# Mutating a nanobody against a Sphingopyxis RelE/ParE family toxin

The target is a RelE/ParE family toxin of a type II toxin-antitoxin system from an unclassified Sphingopyxis.

Target sequence, possibly one domain of the protein: MKRVIWTEAAINDLHAIERYLVETYSPVFARQIIASLIEAAHWLLDHPHGGSPLQIEGWRKWRPRKSRHILIYRTANDGIEVLRVRQERNDWRPVPQD

Starting nanobody, numbered sequentially along the chain: QVQLVESGGGLVQAGGSLRLSCAASGFTVSDGNMHWYRQAPGKEREWVAAILGGKGKTHYADSVKGRFTISRDNAKNTVYLQMNSLKPEDTAVYYCNVFGTDTDGKVDLYWGQGTQVTVSS

A model of the two together, with the target as the first chain:
Amino acid sequence: MKRVIWTEAAINDLHAIERYLVETYSPVFARQIIASLIEAAHWLLDHPHGGSPLQIEGWRKWRPRKSRHILIYRTANDGIEVLRVRQERNDWRPVPQD
Amino acid sequence: QVQLVESGGGLVQAGGSLRLSCAASGFTVSDGNMHWYRQAPGKEREWVAAILGGKGKTHYADSVKGRFTISRDNAKNTVYLQMNSLKPEDTAVYYCNVFGTDTDGKVDLYWGQGTQVTVSS
């Protein structure tokens, strides 16, 4: 059965993002963003090549639609592994640029 | 698997106090950001309070500041909501919530089944 695996670093990234959003905006907004990131990872389970390749072989990045955050992940036979979650600097809205 | 079980709800008169508990299993409460929400009949679920991972910094909705205190007991893996000076408008089902990782590495938003708080005038 295919599944999403999150590394310890990626989980820590999600917690840090939630803390930041709670303190900067609101707990309601923070929860919405965290839920959307988890949903985006599940979308990648059905679309494992949806992200763009990175310099490290096998690693890809995916910016969910209308998101300021990027999932860094790799594909595996039994699903995907989310390696990091990063906030895109200098732009609070996604801009489709390769 | 992450499970959250709320308890401690009940019927209380206005001005009274209750302490809610959220017992967690499959997840260490100090590793995540634990939230309390509530939902009154016919209304949307409303955020109440949070205790963040690590140092345990707390946050409260304006409607409960000064009356409610969120805390945790890491040894019992339990988060608490001490509710003082209760008002009829606090009547709701109270839920705890976290995103967390179960023993199989699955990350999701986990909710308890809720505990009913009824404040009579």

All structures and outcomes here are computed predictions of how well the interface forms, and none has been tested by experiment.

Trial 1. Changing the nanobody's Gly53 to Ser in CDR2 and Asp104 to Glu in CDR3 leaves predicted affinity about the same. Ser53 forms a hydrogen bond with target Arg19, which glycine only grazed, and Glu104 just reaches target Arg3 and Ile5. Elsewhere, the nanobody gains hydrogen bonds to target Arg31 but loses packing against that residue and target Ala35, so the changes may cancel. The starting design remains the parent, the design on which each trial is built and against which it is judged.

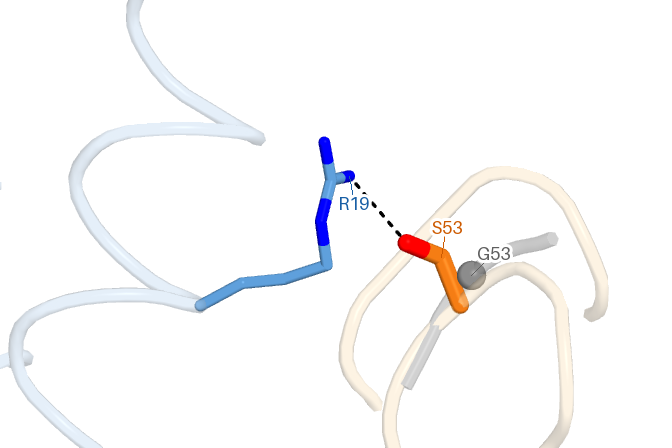
Gly53 to Ser beside target Arg19, with the old side chain gray, the new one orange and target residues blue, as in all the close-ups. Each close-up shows one of several predicted models, with close polar atoms joined by dashes; a bond that most other predictions lack is treated as absent in the text.

Trial 2. Asn33 to Asp in CDR1, together with Phe99 to Thr in CDR3, is predicted to destabilize the complex. In the parent, Asn33 hydrogen bonds to target Glu18, while Phe99 covers target Leu14, His15, Glu18 and Ile34 on a helical face. The variant cannot be placed reliably, so its contacts are unknown. Aspartate could repel Glu18 and threonine could leave the hydrophobic patch underfilled, but the effects cannot be separated.

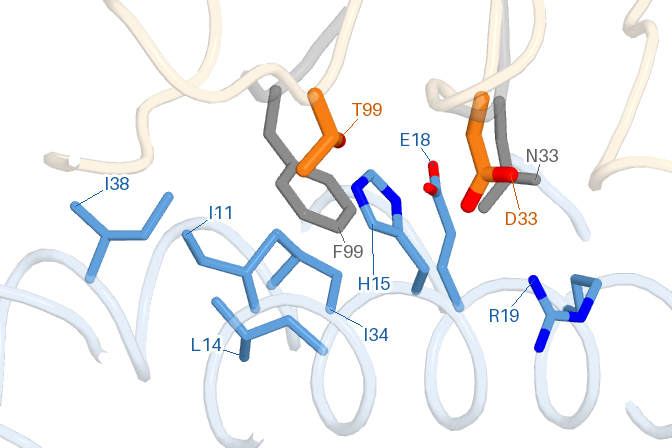
Asn33 to Asp and Phe99 to Thr, with the variant overlaid on the parent's pose near target Leu14, Glu18 and Ile34.

Trial 3. With Phe99 to Asn alone, predicted affinity decreases. No dependable binding geometry emerges, but the parent suggests a reason. Target Leu14 and Ile34 offer hydrocarbon side chains, which can bury a phenyl ring but cannot satisfy the hydrogen-bonding needs of a small amide.

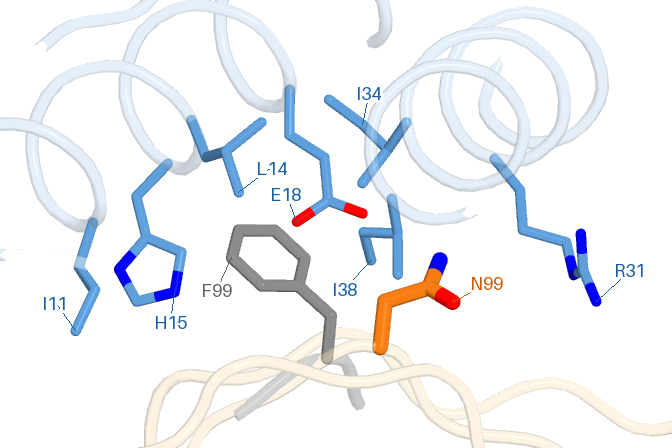
Phe99 to Asn among target Leu14, His15, Glu18 and Ile34.

Trial 4. Gly105 to Ile in CDR3 has little effect on predicted affinity. Glycine lightly touches Val4 and Trp6 on a target strand, whereas isoleucine rests against target Arg3. As in trial 1, hydrogen bonds to target Arg31 appear while some packing around it and target Ala35 disappears. The added bulk brings no evident net benefit, and glycine stays.

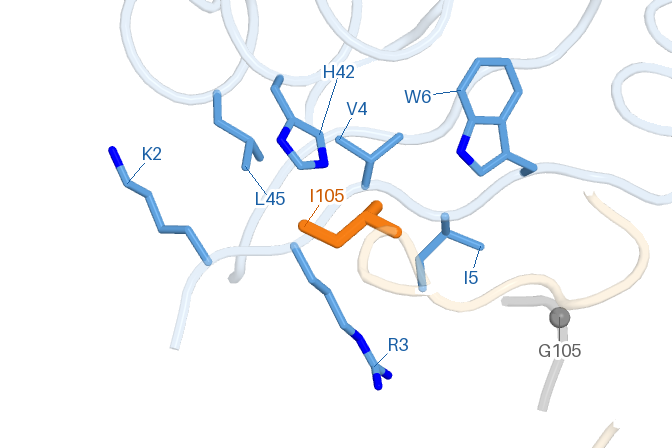
Gly105 to Ile near target Arg3, Val4 and Trp6, with the parent overlaid on the variant's pose.

Trial 5. Combining Phe99 to Trp with Val107 to Glu, both in CDR3, decreases predicted affinity. The parent's Val107 nestles among target Trp6, Ile11 and Ile38, a nonpolar setting where a carboxylate would be costly to bury. Tryptophan may also be too large for the neighboring space at position 99. The variant's placement is uncertain, and either mutation could be responsible.

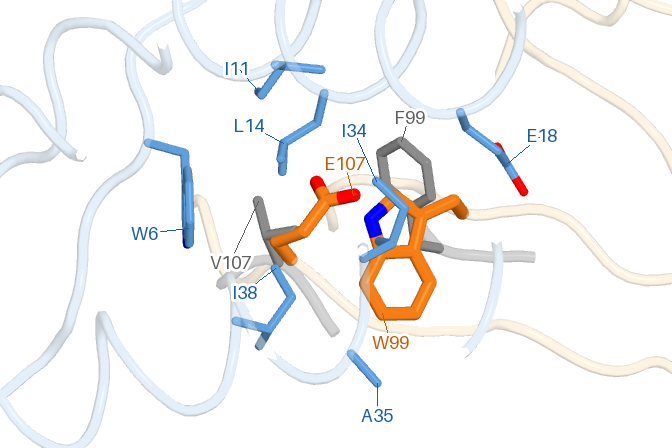
Phe99 to Trp and Val107 to Glu near target Trp6, Ile11, Leu14, Ile34 and Ile38.

Trial 6. Asp31 to Glu in CDR1 makes no appreciable difference to the predicted stability of the complex. Both side chains only brush target His15, although the nanobody's Leu109 loses its contact with target Ala35. Lengthening an acidic side chain at the margin of the interface seems to offer it no new partner, and the parent is retained.

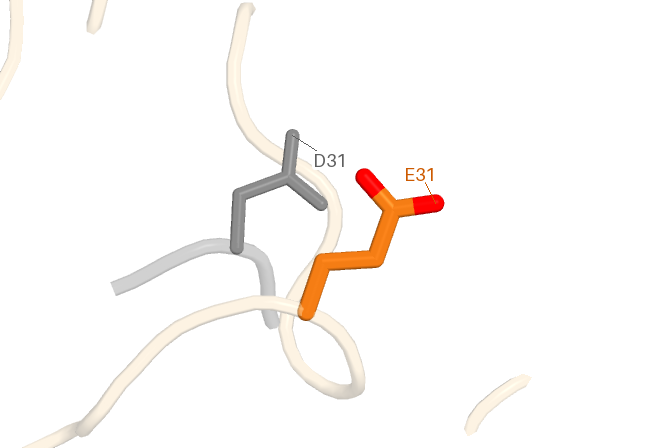
Asp31 to Glu, with no target residue close enough to be drawn.

Trial 7. After Asp108 to Ile in CDR3, predicted affinity is essentially unchanged. Aspartate skims target Ile38, and isoleucine makes no consistent contact at all, so the new hydrophobic surface apparently goes unused. Elsewhere, the nanobody's Gly105 gains a backbone hydrogen bond with target Trp6, and target Arg31 trades packing with framework Trp111 for a hydrogen bond from Asn97. The mutation is not kept.

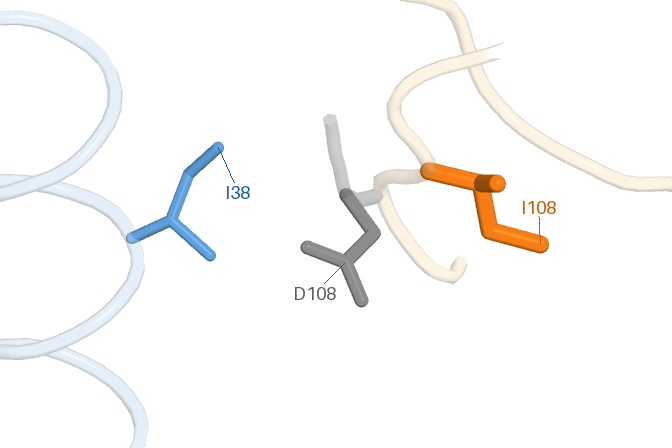
Asp108 to Ile beside target Ile38.

Trial 8. Phe99 to Gln is predicted to destabilize the complex greatly. Glutamine reaches farther than the asparagine of trial 3, yet it too leaves the nanobody without a well-defined position on the target. This suggests that extra length cannot compensate for a polar group facing target Leu14 and Ile34.

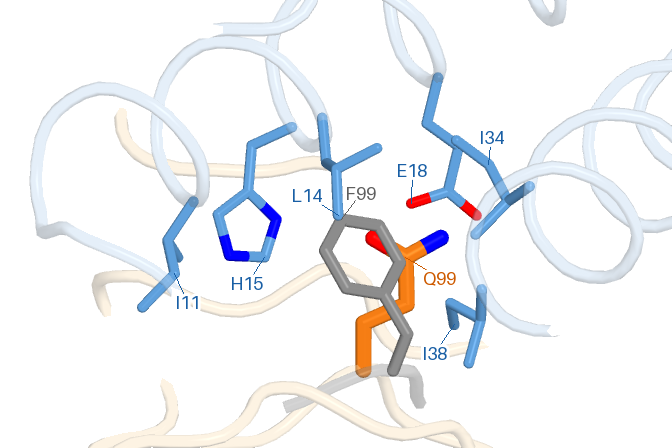
Phe99 to Gln, with the variant overlaid on the parent's pose near target Leu14, His15, Glu18 and Ile34.

Trial 9. Predicted affinity decreases when His35 to Trp in CDR1 is paired with Asn97 to Phe in CDR3. In the parent, His35 hydrogen bonds to target Glu18, and Asn97 lies just within reach of target Arg31. Large aromatic groups could crowd these charged residues and deprive them of polar partners. That remains an inference about the pair, since the variant gives no trustworthy arrangement to inspect.

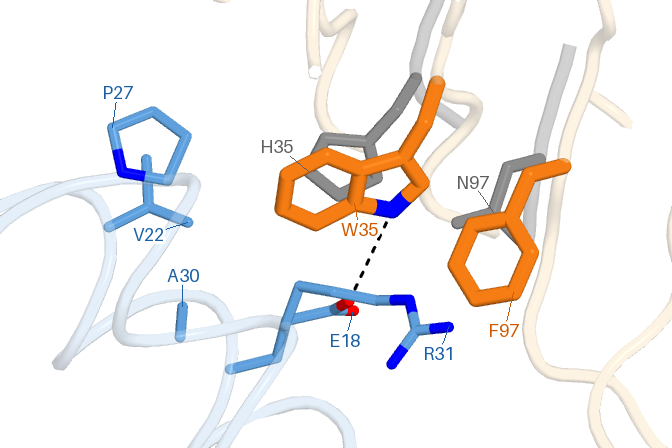
His35 to Trp and Asn97 to Phe near target Glu18, Val22, Pro27 and Arg31.

Trial 10. Phe99 to Leu is predicted to stabilize the complex. Leucine keeps the contacts with target Leu14, His15 and Ile34 and gives up the one with Glu18. The nanobody's Asn97 gains a hydrogen bond to target Arg31 as Trp111 loses contact with it, but the same exchange accompanied no improvement in trial 7. More plausibly, a smaller, branched hydrophobic side chain fits this patch more comfortably than a flat ring. The Leu99 variant becomes the parent.

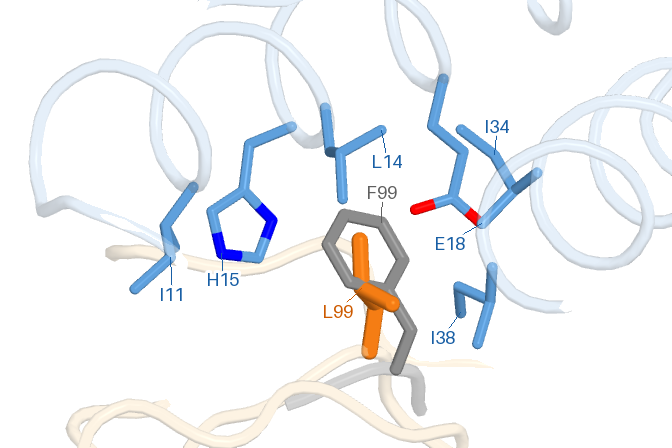
Phe99 to Leu among target Leu14, His15, Glu18 and Ile34.

Trial 11. Asp104 to Arg leaves predicted affinity roughly where it was. Aspartate makes only glancing contact with target Arg3 and Ile5. The arginine lies against Arg3 and forms a backbone hydrogen bond to it, but also brings positive charges close together. Repulsion may offset the added contact, and Asp104 stays.

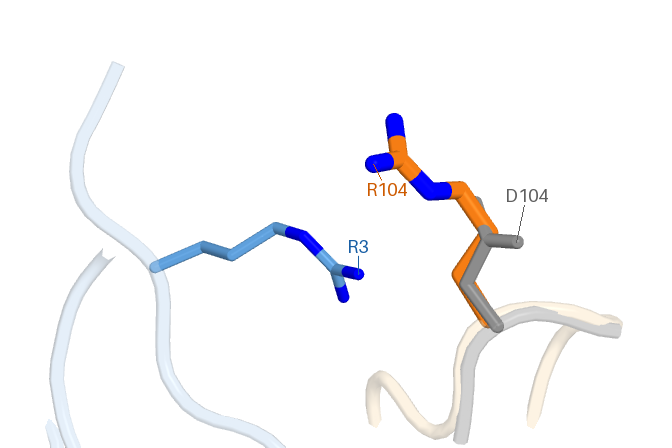
Asp104 to Arg beside target Arg3.

Trial 12. Leu99 to Asp causes a large decrease in predicted affinity. The leucine sits against target Leu14, His15 and Ile34, while the aspartate variant has no credible bound arrangement. A carboxylate here would probably have to shed water beside hydrophobic residues and also sit near the negative charge of target Glu18.

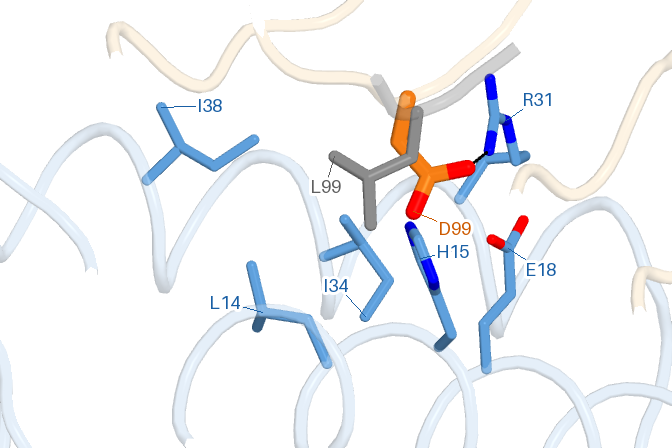
Leu99 to Asp among target Leu14, His15, Glu18 and Ile34.

Trial 13. Together, Leu99 to Pro and Thr101 to Ser in CDR3 are predicted to destabilize the complex. Pro99 makes a backbone hydrogen bond to target His15 but loses leucine's packing with target Leu14, His15 and Ile34. Ser101 still meets target Ile11, as threonine did. The nanobody's Leu109 gains contact with target Ile38, and its Leu52 loses contact with target Glu23. The uncovered hydrophobic patch is the likeliest cause, though serine's contribution is not isolated.

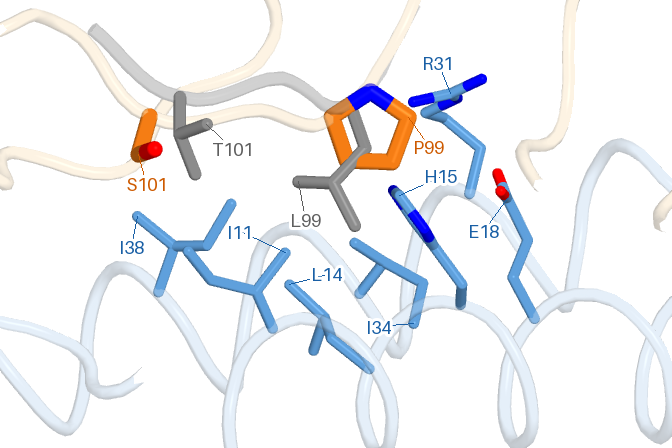
Leu99 to Pro and Thr101 to Ser near target Ile11, Leu14, His15 and Ile34.

Trial 14. With Gly32 to His and Asn33 to Ile in CDR1, predicted affinity increases sharply. His32 only grazes target His15, as glycine did. Ile33 gives up asparagine's hydrogen bonds to target Glu18 and the backbone of His15, and instead lies across target Glu18, Arg19 and Val22. Charged side chains have hydrocarbon stems, which can join a nearby valine in forming a surface for hydrophobic packing. New contacts also join the nanobody's Trp47 to target Val28, His59 to target Pro27 and Leu99 to target Glu18. The contacts point toward Ile33, but neither mutation is tested alone. Both are carried into the new parent.

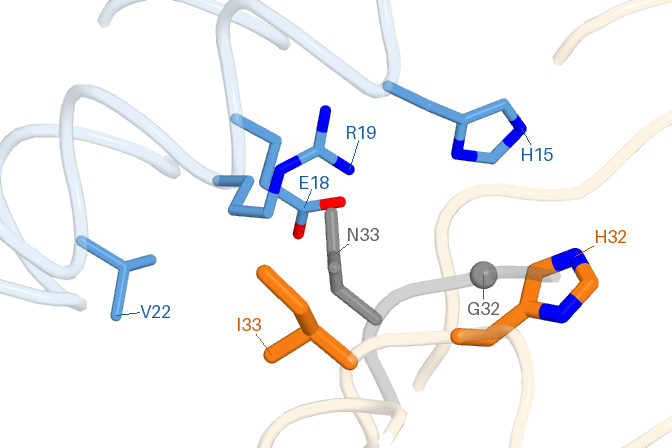
Gly32 to His and Asn33 to Ile beside target His15, Glu18, Arg19 and Val22.

Trial 15. Leu99 to Phe, which restores the starting residue, decreases predicted affinity. Phenylalanine meets target Leu14, His15, Glu18 and Ile34, just as leucine now does, and reaches Ile38 as well. However, the backbone hydrogen bond between the nanobody's Gly105 and target Trp6 is lost. The larger ring may shift CDR3 out of its best fit. As in trial 10, leucine is preferred even though phenylalanine touches more of the target.

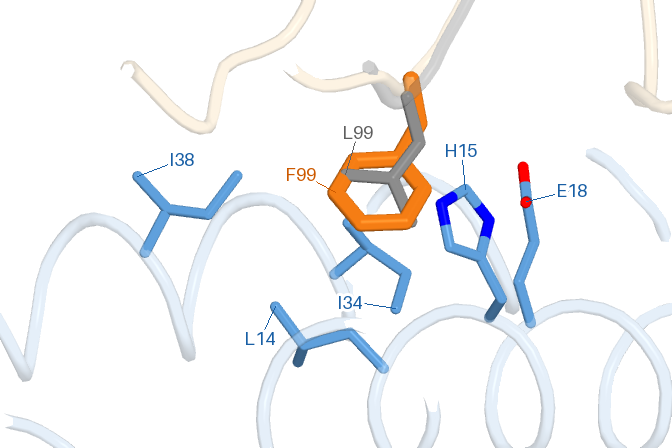
Leu99 to Phe among target Leu14, His15, Glu18, Ile34 and Ile38.

Trial 16. Gly53 to Pro neither stabilizes nor destabilizes the predicted complex appreciably. Glycine has no persistent target contact in this parent, and proline only just meets target Arg19. This CDR2 position appears tolerant but peripheral, and glycine is retained.

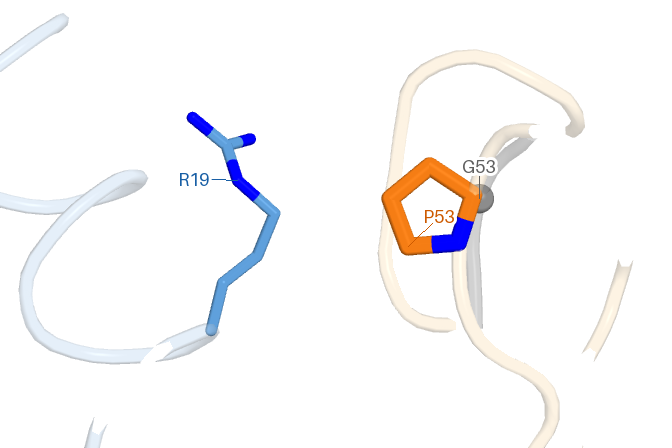
Gly53 to Pro beside target Arg19.

Trial 17. Predicted affinity holds steady with Lys106 to Arg in CDR3. Lysine brushes target Val4, while arginine brings its positive charge near target Arg3. The nanobody's His35 also gains packing against target Arg31. Swapping one basic side chain for another appears to offer little here, and the parent is unchanged.

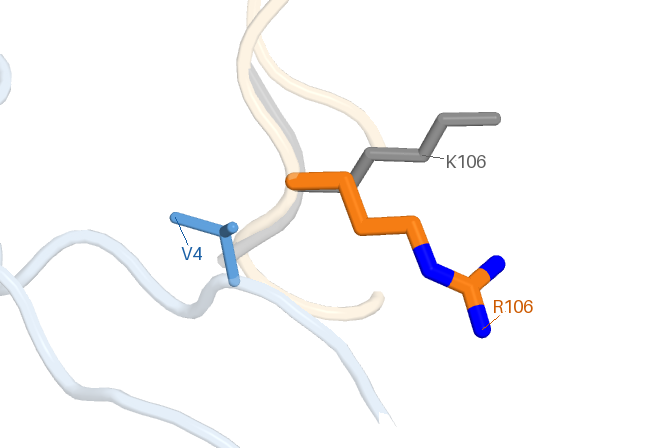
Lys106 to Arg near target Val4.

The best design is the one from trial 14, carrying Gly32 to His, Asn33 to Ile and Phe99 to Leu. Its interface is modelled with confidence, and its predicted affinity is far higher than that of the starting nanobody.

Final sequence: QVQLVESGGGLVQAGGSLRLSCAASGFTVSDHIMHWYRQAPGKEREWVAAILGGKGKTHYADSVKGRFTISRDNAKNTVYLQMNSLKPEDTAVYYCNVLGTDTDGKVDLYWGQGTQVTVSS

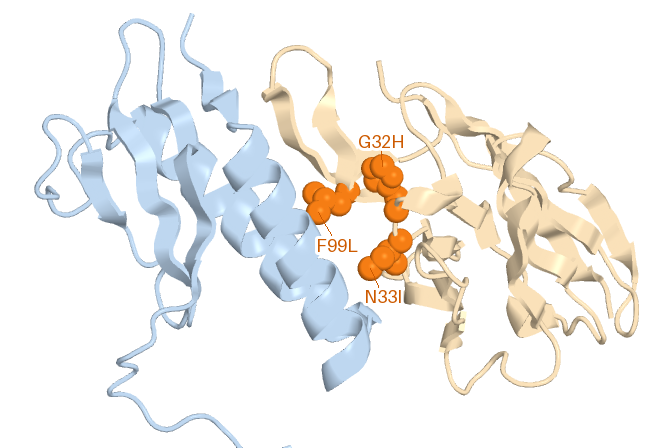
The whole final complex, with the target pale blue, the nanobody pale orange and the side chains that differ from the start shown as orange spheres.

For this target, the predictions favor well-fitted hydrophobic side chains along the helical face. The clearest preference is at nanobody position 99, where leucine covers target Leu14, His15, Glu18 and Ile34. Phenylalanine does less well, and asparagine, glutamine and aspartate are best avoided. At position 33, isoleucine against target Glu18, Arg19 and Val22 is favored, at least in company with His32.

The predictions also support keeping the nanobody's polar His35 and Asn97, which in the final model hydrogen bond to target Arg31, with His35 also bonding to target Glu18. Replacing both with large aromatics is disfavored. Val107 occupies a nonpolar site formed by target Trp6, Ile11 and Ile38, where a charge is probably unwelcome, and Gly105 pairs with the backbone of target Trp6. The nanobody's Tyr37, Trp47, Ala50, Leu52, His59 and Leu109 cover the stretch from target Val22 to Ala35, although no trial tests them.

The mutations tried at nanobody positions 31, 53, 104, 105, 106 and 108 change little, even when they add a hydrogen bond. The predictions favor a close fit at positions 33 and 99 over extra contacts around the rim.